# Side-chain swaps in a minibinder against ribosomal protein uS7

The target is uS7, a protein of the small ribosomal subunit, from Candidatus Carsonella.

Target sequence: MSRKKRYFKTVILNDPKFGSYIIAKFISYIMNNGKKNLAQKIFYYSISIISIRLNKNPFILIKKILYNVQPDFEIKKKKIGGSVYKIPIKINLKRSLMFSMKWIVKNSKLRNENGYKNKLVGELIDSYYNNSLSTKQKDELNKIIDQNKAYSNFKI

Starting design, an 81-residue minibinder: GVEELKVQILMVQFMMENKILEVRARMQDVREHAGEMGEGEAERRLEALRQEIRRIRRDANAELAPLRARLRAAEAAEAAQ

Backbone model:
Amino acid sequence: MSRKKRYFKTVILNDPKFGSYIIAKFISYIMNNGKKNLAQKIFYYSISIISIRLNKNPFILIKKILYNVQPDFEIKKKKIGGSVYKIPIKINLKRSLMFSMKWIVKNSKLRNENGYKNKLVGELIDSYYNNSLSTKQKDELNKIIDQNKAYSNFKI
Amino acid sequence: GVEELKVQILMVQFMMENKILEVRARMQDVREHAGEMGEGEAERRLEALRQEIRRIRRDANAELAPLRARLRAAEAAEAAQ
Repeated sequence: MSRKKRYFKTVILNDPKFGSYIIAKFISYIMNNGKKNLAQKIFYYSISIISIRLNKNPFILIKKILYNVQPDFEIKKKKIGGSVYKIPIKINLKRSLMFSMKWIVKNSKLRNENGYKNKLVGELIDSYYNNSLSTKQKDELNKIIDQNKAYSNFKI
Repeated sequence: GVEELKVQILMVQFMMENKILEVRARMQDVREHAGEMGEGEAERRLEALRQEIRRIRRDANAELAPLRARLRAAEAAEAAQ
């Protein structure tokens, strides 16, 4: 049985279509107003800087960063008999990576560095070390999921 | 400076690698659907894609050559100080 980390590594390294999809999606979430060239420059600058600073292959770094930030579950609200329940739902890899990338891009904007590219560098480095706004956001979601796991045990 | 040139070189390299990854994704699609194509069509498409990878590498190397020369010069100037 493949573990989630082993599956993620195997798919990205050995499947060019999925690897290309990940990079294209990350760039698309950075992009504003259809300015793809600017988004590409921001992305490649950011990953080149972290590659130099961490002395590692940037695609290996991106894989680890996305793994560190991605959630395993999401919450869906269901109304049953007048009561609202928060039901943990396991999410697939594509949706999990979507959360990861969107959180990184959005949380980068909250940082204090000068210029968005430098904000993205900071968020990426901190996410690599599991100490970013994005990894904290994942951790908070996991707490909510754990709280509602107990409620799921009383379901019919 | 030296750091800026290193960043520029890496940006060109990583963009080249992503372009190649995109072409390899298309090659994978051709291989997966080869049975649905006419005789010899899959191989013709794969050869065209291999040629595209060669062009991508050639274009990137042409861009990298002057950057690498400038980096060597900048590093030599720092060492002489």

All structures and binding changes described here are computational predictions, not experimental observations.

The starting design lays its first helix across a mostly helical surface of the target. At one end, binder Val7, Leu10 and Met11 meet the target helix carrying Tyr44, Tyr45, Ser48 and Ile52. In the middle, binder Phe14 sits among target Tyr44, Ile47 and Pro58, while binder Asn18 hydrogen-bonds to that same tyrosine. Farther along, binder Leu21, Arg24 and Ala25 gather around target Pro16, and binder Asp29 forms a salt bridge with target Lys17.

Every swap is in the binder. Each mutant is made from, and compared with, the working design, meaning the best one so far.

1. F14L is predicted to be harmless, leaving binding about the same. Leucine keeps the ring's contacts with target Tyr44, Ile47 and Pro58, and trades Ser48 and Ser51 for Phe59. Elsewhere, binder Glu3 gains a salt bridge to target Arg53, while binder Gln28 loses its hydrogen bond to target Asp15. An aromatic ring seems dispensable here, but leucine brings no advantage, so Phe14 stays.

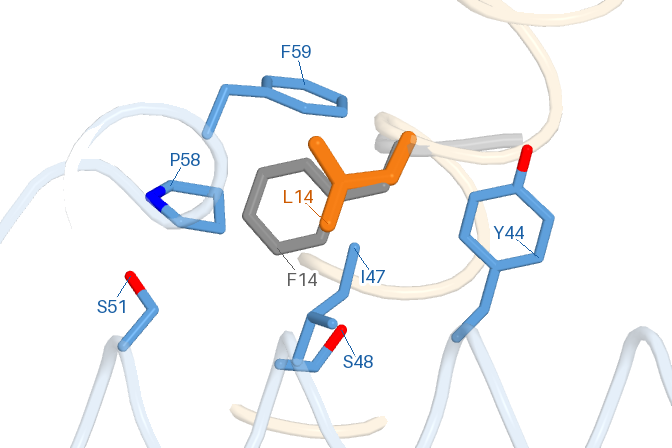
F14L, with the old side chain in gray, the new one in orange, and target Tyr44, Ile47, Ser48, Ser51, Pro58 and Phe59 in blue. In every panel, a dashed line is a polar contact in that particular model; only those that persist from model to model count as bonds in the text.

2. A25Q is predicted to be very harmful. Binder Ala25 rests its methyl group against target Pro16 and Lys17, and with glutamine there the model finds no reliable placement for the binder. The helix may pass too close to the target to accommodate a longer side chain.

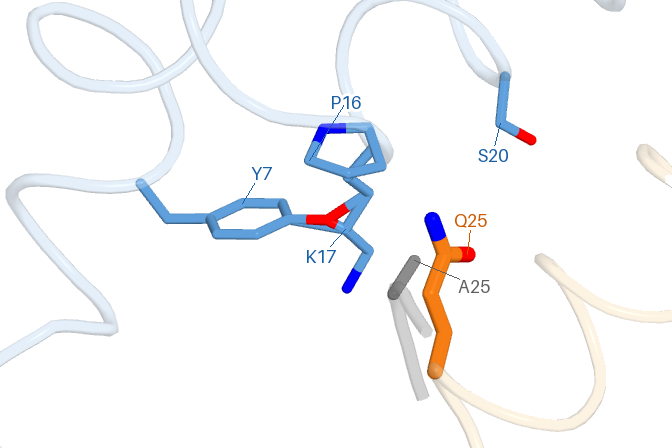
A25Q beside target Pro16, Lys17 and Ser20.

3. For A25M, the predicted effect is very harmful. Alanine's fit against target Pro16 and Lys17 again gives way to an uncertain complex. Methionine is nonpolar, which suggests that glutamine's polarity was not the whole problem.

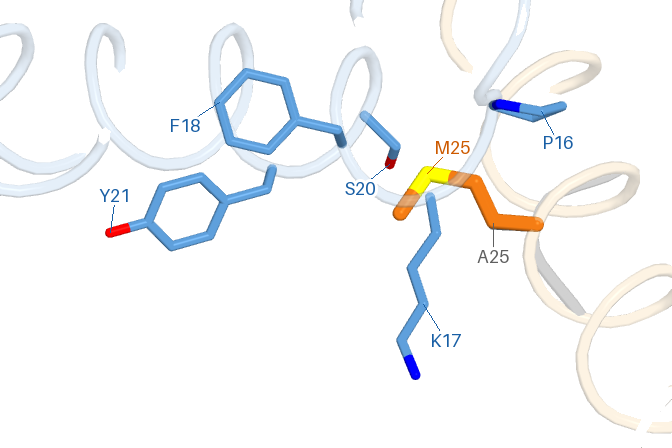
A25M overlaid on the working design's pose, near target Pro16, Lys17, Phe18, Ser20 and Tyr21.

4. Together, L21K+E22D are predicted to be very harmful. Binder Leu21 covers target Pro16, Gly19 and Ser20, whereas binder Glu22 only grazes Ser20. The mutant has no dependable binding arrangement. Putting a charge into leucine's packing site is a plausible cause, but aspartate also favors helices less than glutamate, and the two effects cannot be separated.

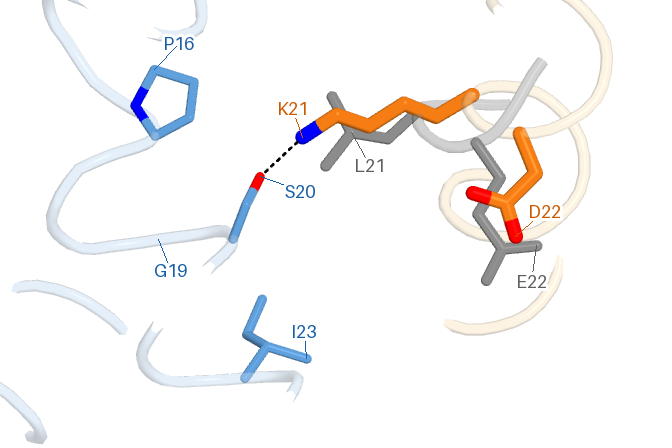
L21K+E22D with target Pro16, Gly19, Ser20 and Ile23.

5. The model predicts M11L to be very harmful. Binder Met11 lies against target Tyr44 and Tyr45, with a backbone hydrogen bond to Ser48, but the leucine mutant cannot be placed with confidence. Both residues are hydrophobic, so shape probably matters: flexible, unbranched methionine may follow the tyrosine rings in a way that leucine cannot.

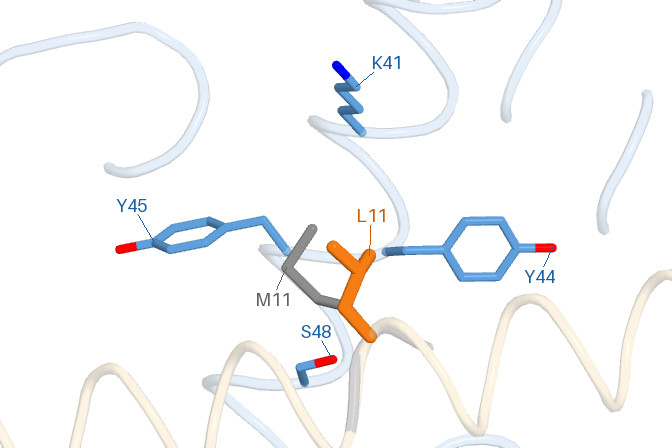
M11L facing target Lys41, Tyr44, Tyr45 and Ser48.

6. A25W is predicted to be harmful. Tryptophan gives up alanine's contacts with target Pro16 and Lys17 and finds no lasting replacement. Binder Asn18, Leu21 and Arg24 also lose packing against target Tyr44, Gly19 and Pro16, respectively, as though the helix were displaced. All three larger residues fare worse than alanine, although size does not explain why the largest does the least damage.

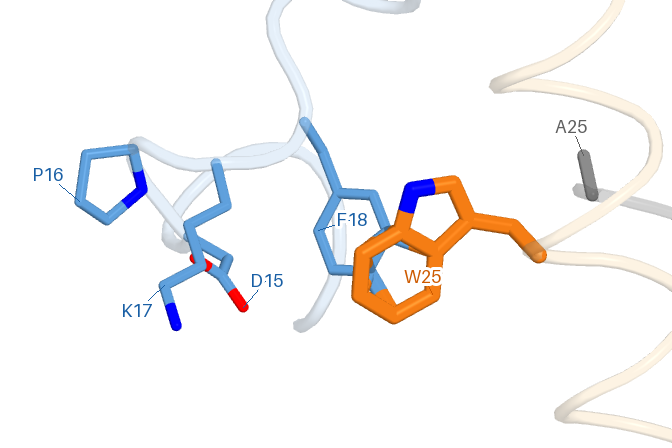
A25W next to target Asp15, Pro16, Lys17 and Phe18.

7. L10Q is predicted to be helpful. Glutamine keeps leucine's contacts with target Ser48 and Ile52 and adds Ser51, while binder Val7 gains a contact with target Ile52. A side chain with a polar tip plausibly suits a patch that mixes serine hydroxyls with hydrocarbon. This mutant becomes the working design.

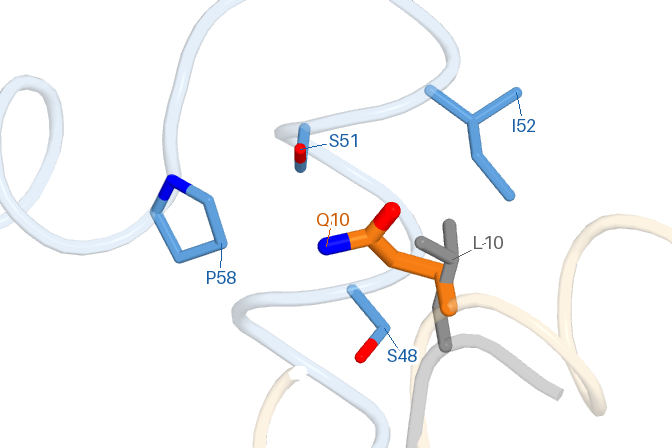
L10Q among target Ser48, Ser51, Ile52 and Pro58.

8. The pair L21I+Q28N is predicted to be very harmful. Isoleucine still touches target Pro16 but exchanges Gly19 for Phe59, and the shorter asparagine loses glutamine's contact with target Lys17. Binder Gln10, Asn18 and Ala25 also lose packing against target Ser51, Ile23 and Pro16, respectively. Such scattered losses suggest a shifted helix, though neither swap can be blamed alone.

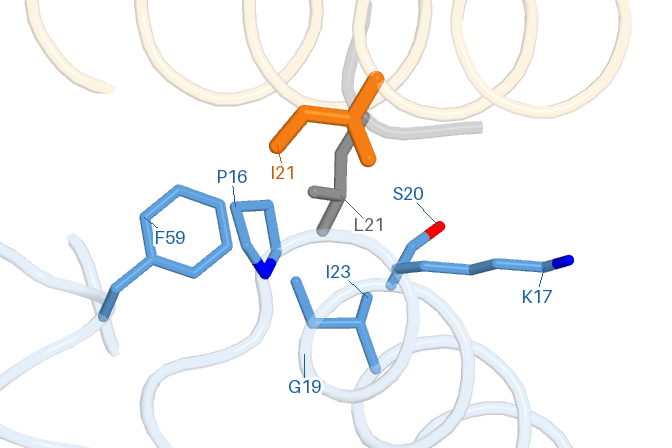
The L21I swap with target Pro16, Lys17, Gly19, Ile23 and Phe59.

9. F14I comes out as very harmful in the prediction. In the working design, Phe14 nestles among target Phe43, Tyr44, Ile47, Pro58, Phe59 and Ile62; with isoleucine, no convincing complex forms. Since leucine was tolerated in the starting design, the likelier trouble is isoleucine's branch next to the backbone, which may limit its reach into this pocket.

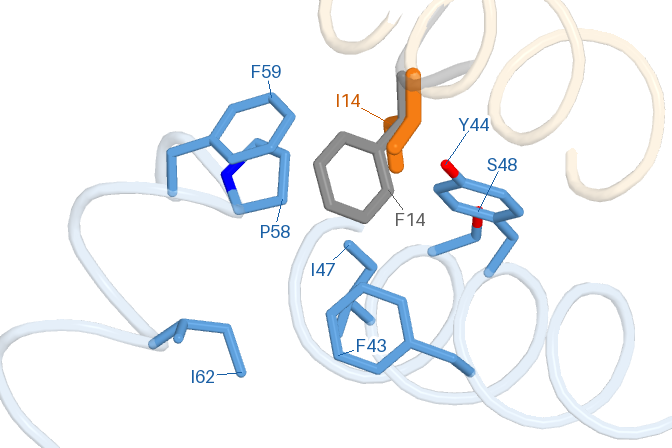
F14I surrounded by target Phe43, Tyr44, Ile47, Pro58, Phe59 and Ile62.

10. V7M is predicted to be very harmful. Binder Val7 fits against target Tyr45, Ile49 and Ile52, and replacing it leaves the binder's position unresolved. Methionine is also nonpolar, but may be too long for a site that compact valine already fills.

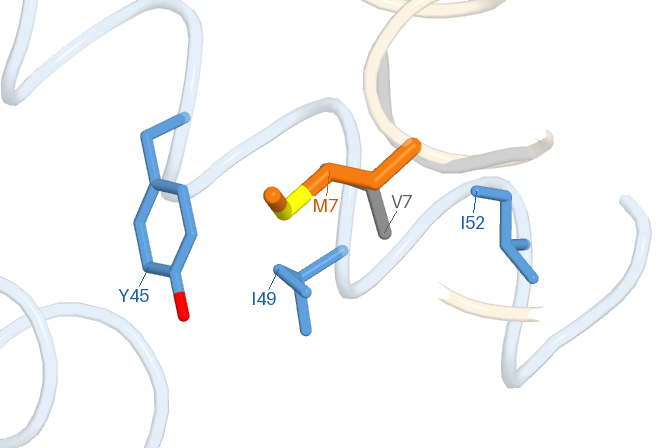
V7M superimposed on the working design's pose, with target Tyr45, Ile49 and Ile52.

11. With M11F, the predicted change is very harmful. Methionine's packing against target Tyr44 and Tyr45 has no trustworthy counterpart in the mutant. Aromatic neighbors do not guarantee room for another ring, and the leucine and phenylalanine results both point toward a need for a slender, flexible chain.

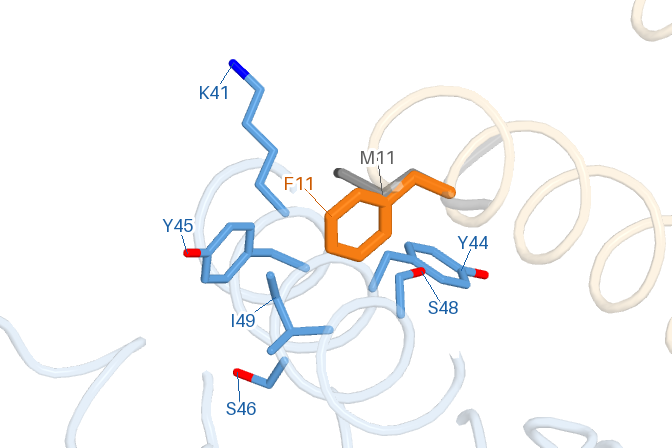
M11F laid onto the working design's pose, beside target Lys41, Tyr44, Tyr45 and Ser48.

12. L21Y+E32D is predicted to be harmful. Tyrosine retains leucine's contact with target Pro16 but touches Phe59 in place of Gly19. Binder residue 32 forms a salt bridge with target Lys17 as either glutamate or aspartate. The altered packing makes position 21 the likelier cause, although this double mutant cannot establish that.

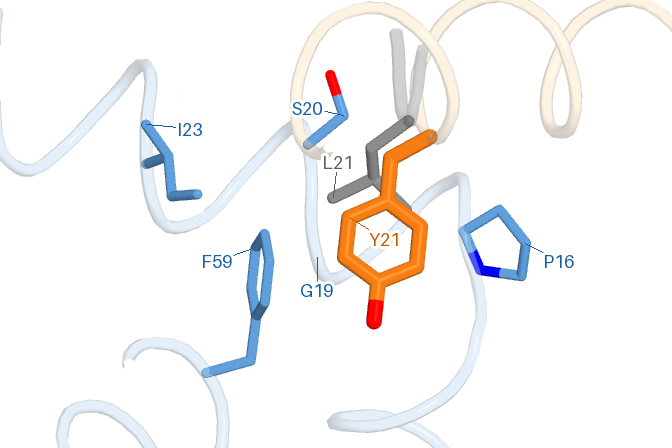
The L21Y swap near target Pro16, Gly19, Ser20, Ile23 and Phe59.

13. The prediction for L21W is that it is harmful. Tryptophan keeps target Gly19 and reaches Phe59, but loses Pro16. Like isoleucine and tyrosine, it fails to touch Pro16 and Gly19 together as leucine does, and the added contact apparently does not compensate.

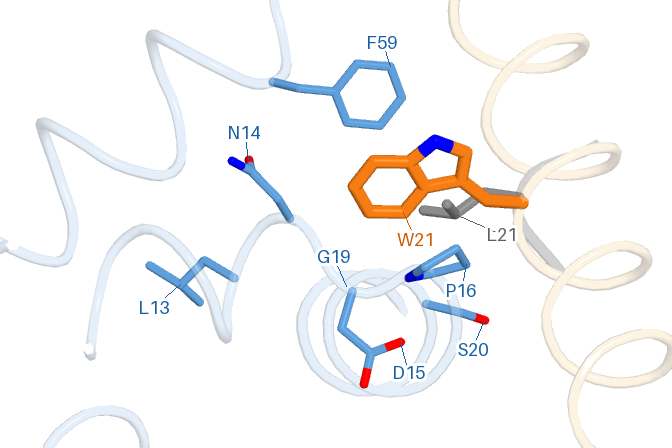
L21W alongside target Leu13, Pro16, Gly19, Ser20 and Phe59.

14. N18Q is predicted to be very harmful. Binder Asn18 touches target Ile23 and hydrogen-bonds to Tyr44, whereas the glutamine mutant does not dock convincingly. Both carry an amide, so the extra methylene may crowd the site or misplace that group.

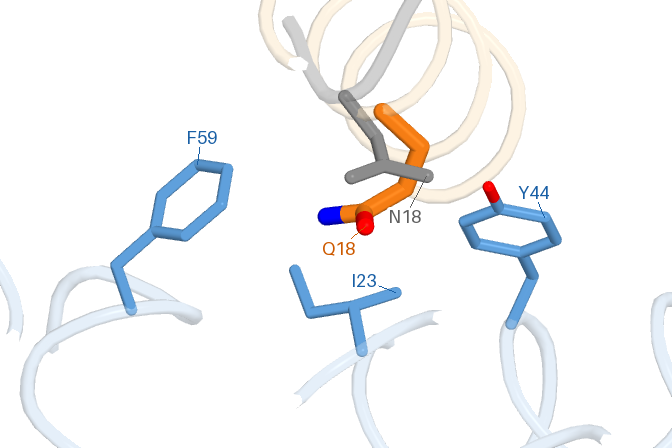
N18Q overlaid on the working design's pose, with target Ile23, Tyr44 and Phe59.

15. The model predicts N18S to be helpful. Serine rests against target Tyr44, giving up asparagine's hydrogen bond to it and the contact with target Ile23. These contacts do not explain the gain, though the trend from glutamine through asparagine to serine suggests that a smaller residue fits better. N18S joins L10Q in the working design.

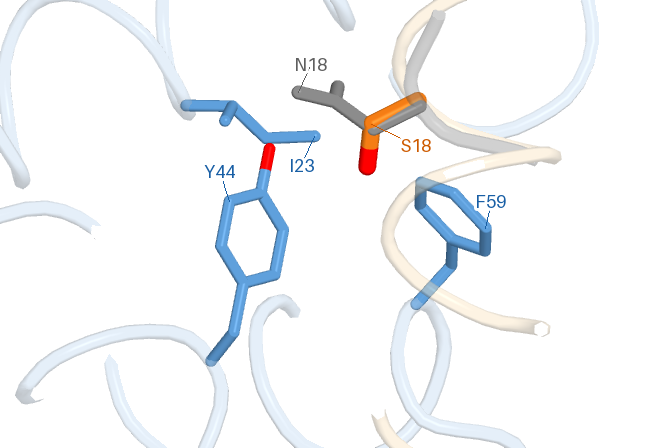
N18S with target Ile23, Tyr44 and Phe59.

16. L5G+Q10R is predicted to be helpful. By now, binder Gln10 touches target Ser48, Ser51 and Ile52 and hydrogen-bonds to Ser51. Arginine preserves all of this and extends to target Pro58. Binder Val7 also gains a contact with target Ser48, and binder Ser18 a hydrogen bond to target Tyr44. Position 5 has no consistent target contact before or after, so arginine's reach is a plausible explanation, but neither swap is tested alone. Both are carried forward.

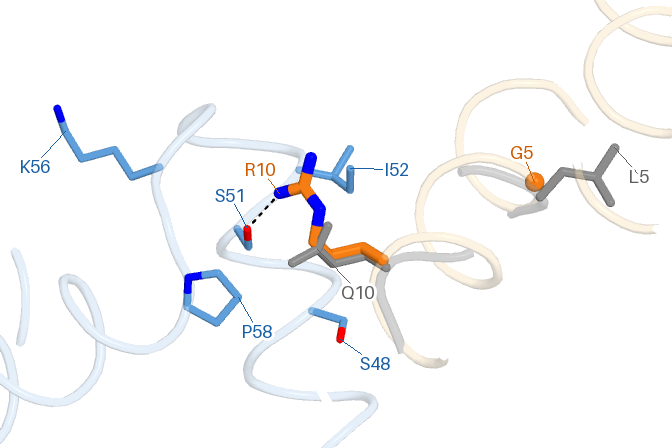
L5G+Q10R, with target Ser48, Ser51, Ile52, Lys56 and Pro58.

The best design overall carries L5G+L10R+N18S relative to the start. It is predicted to bind far better, and its interface is modelled with confidence.

Final sequence: GVEEGKVQIRMVQFMMESKILEVRARMQDVREHAGEMGEGEAERRLEALRQEIRRIRRDANAELAPLRARLRAAEAAEAAQ

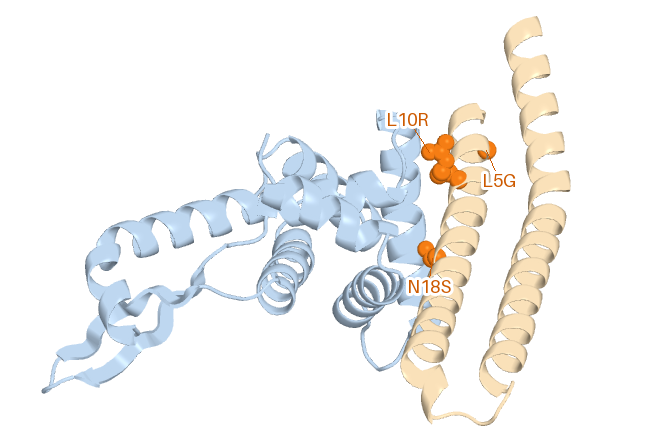
The final complex, with the target in pale blue, the binder in pale orange, and side chains that differ from the start as orange spheres.

For this target, the predictions favor a helix with a closely fitted hydrophobic face. On the binder, that means compact Val7, flexible Met11 against target Tyr44 and Tyr45, and Phe14 in the pocket around target Ile47 and Pro58, where leucine was also tolerated in the starting design. Binder Leu21 spans target Pro16 and Gly19, with small Ala25 one turn along.

Polar residues complete the favored interface. Binder position 10 suits a long side chain with a polar tip near target Ser51, and position 18 suits a small serine beside target Tyr44. At the ends, the final model has salt bridges from binder Glu3 to target Arg53, and from binder Asp29 and Glu32 to target Lys17.

The predictions argue against enlarging binder positions 7, 18 or 25, placing a branched or aromatic chain at 11, using isoleucine at 14, or adding a bulky ring at 21. Even chemically conservative swaps can be costly here, so side-chain length and branching deserve as much attention as hydrophobicity.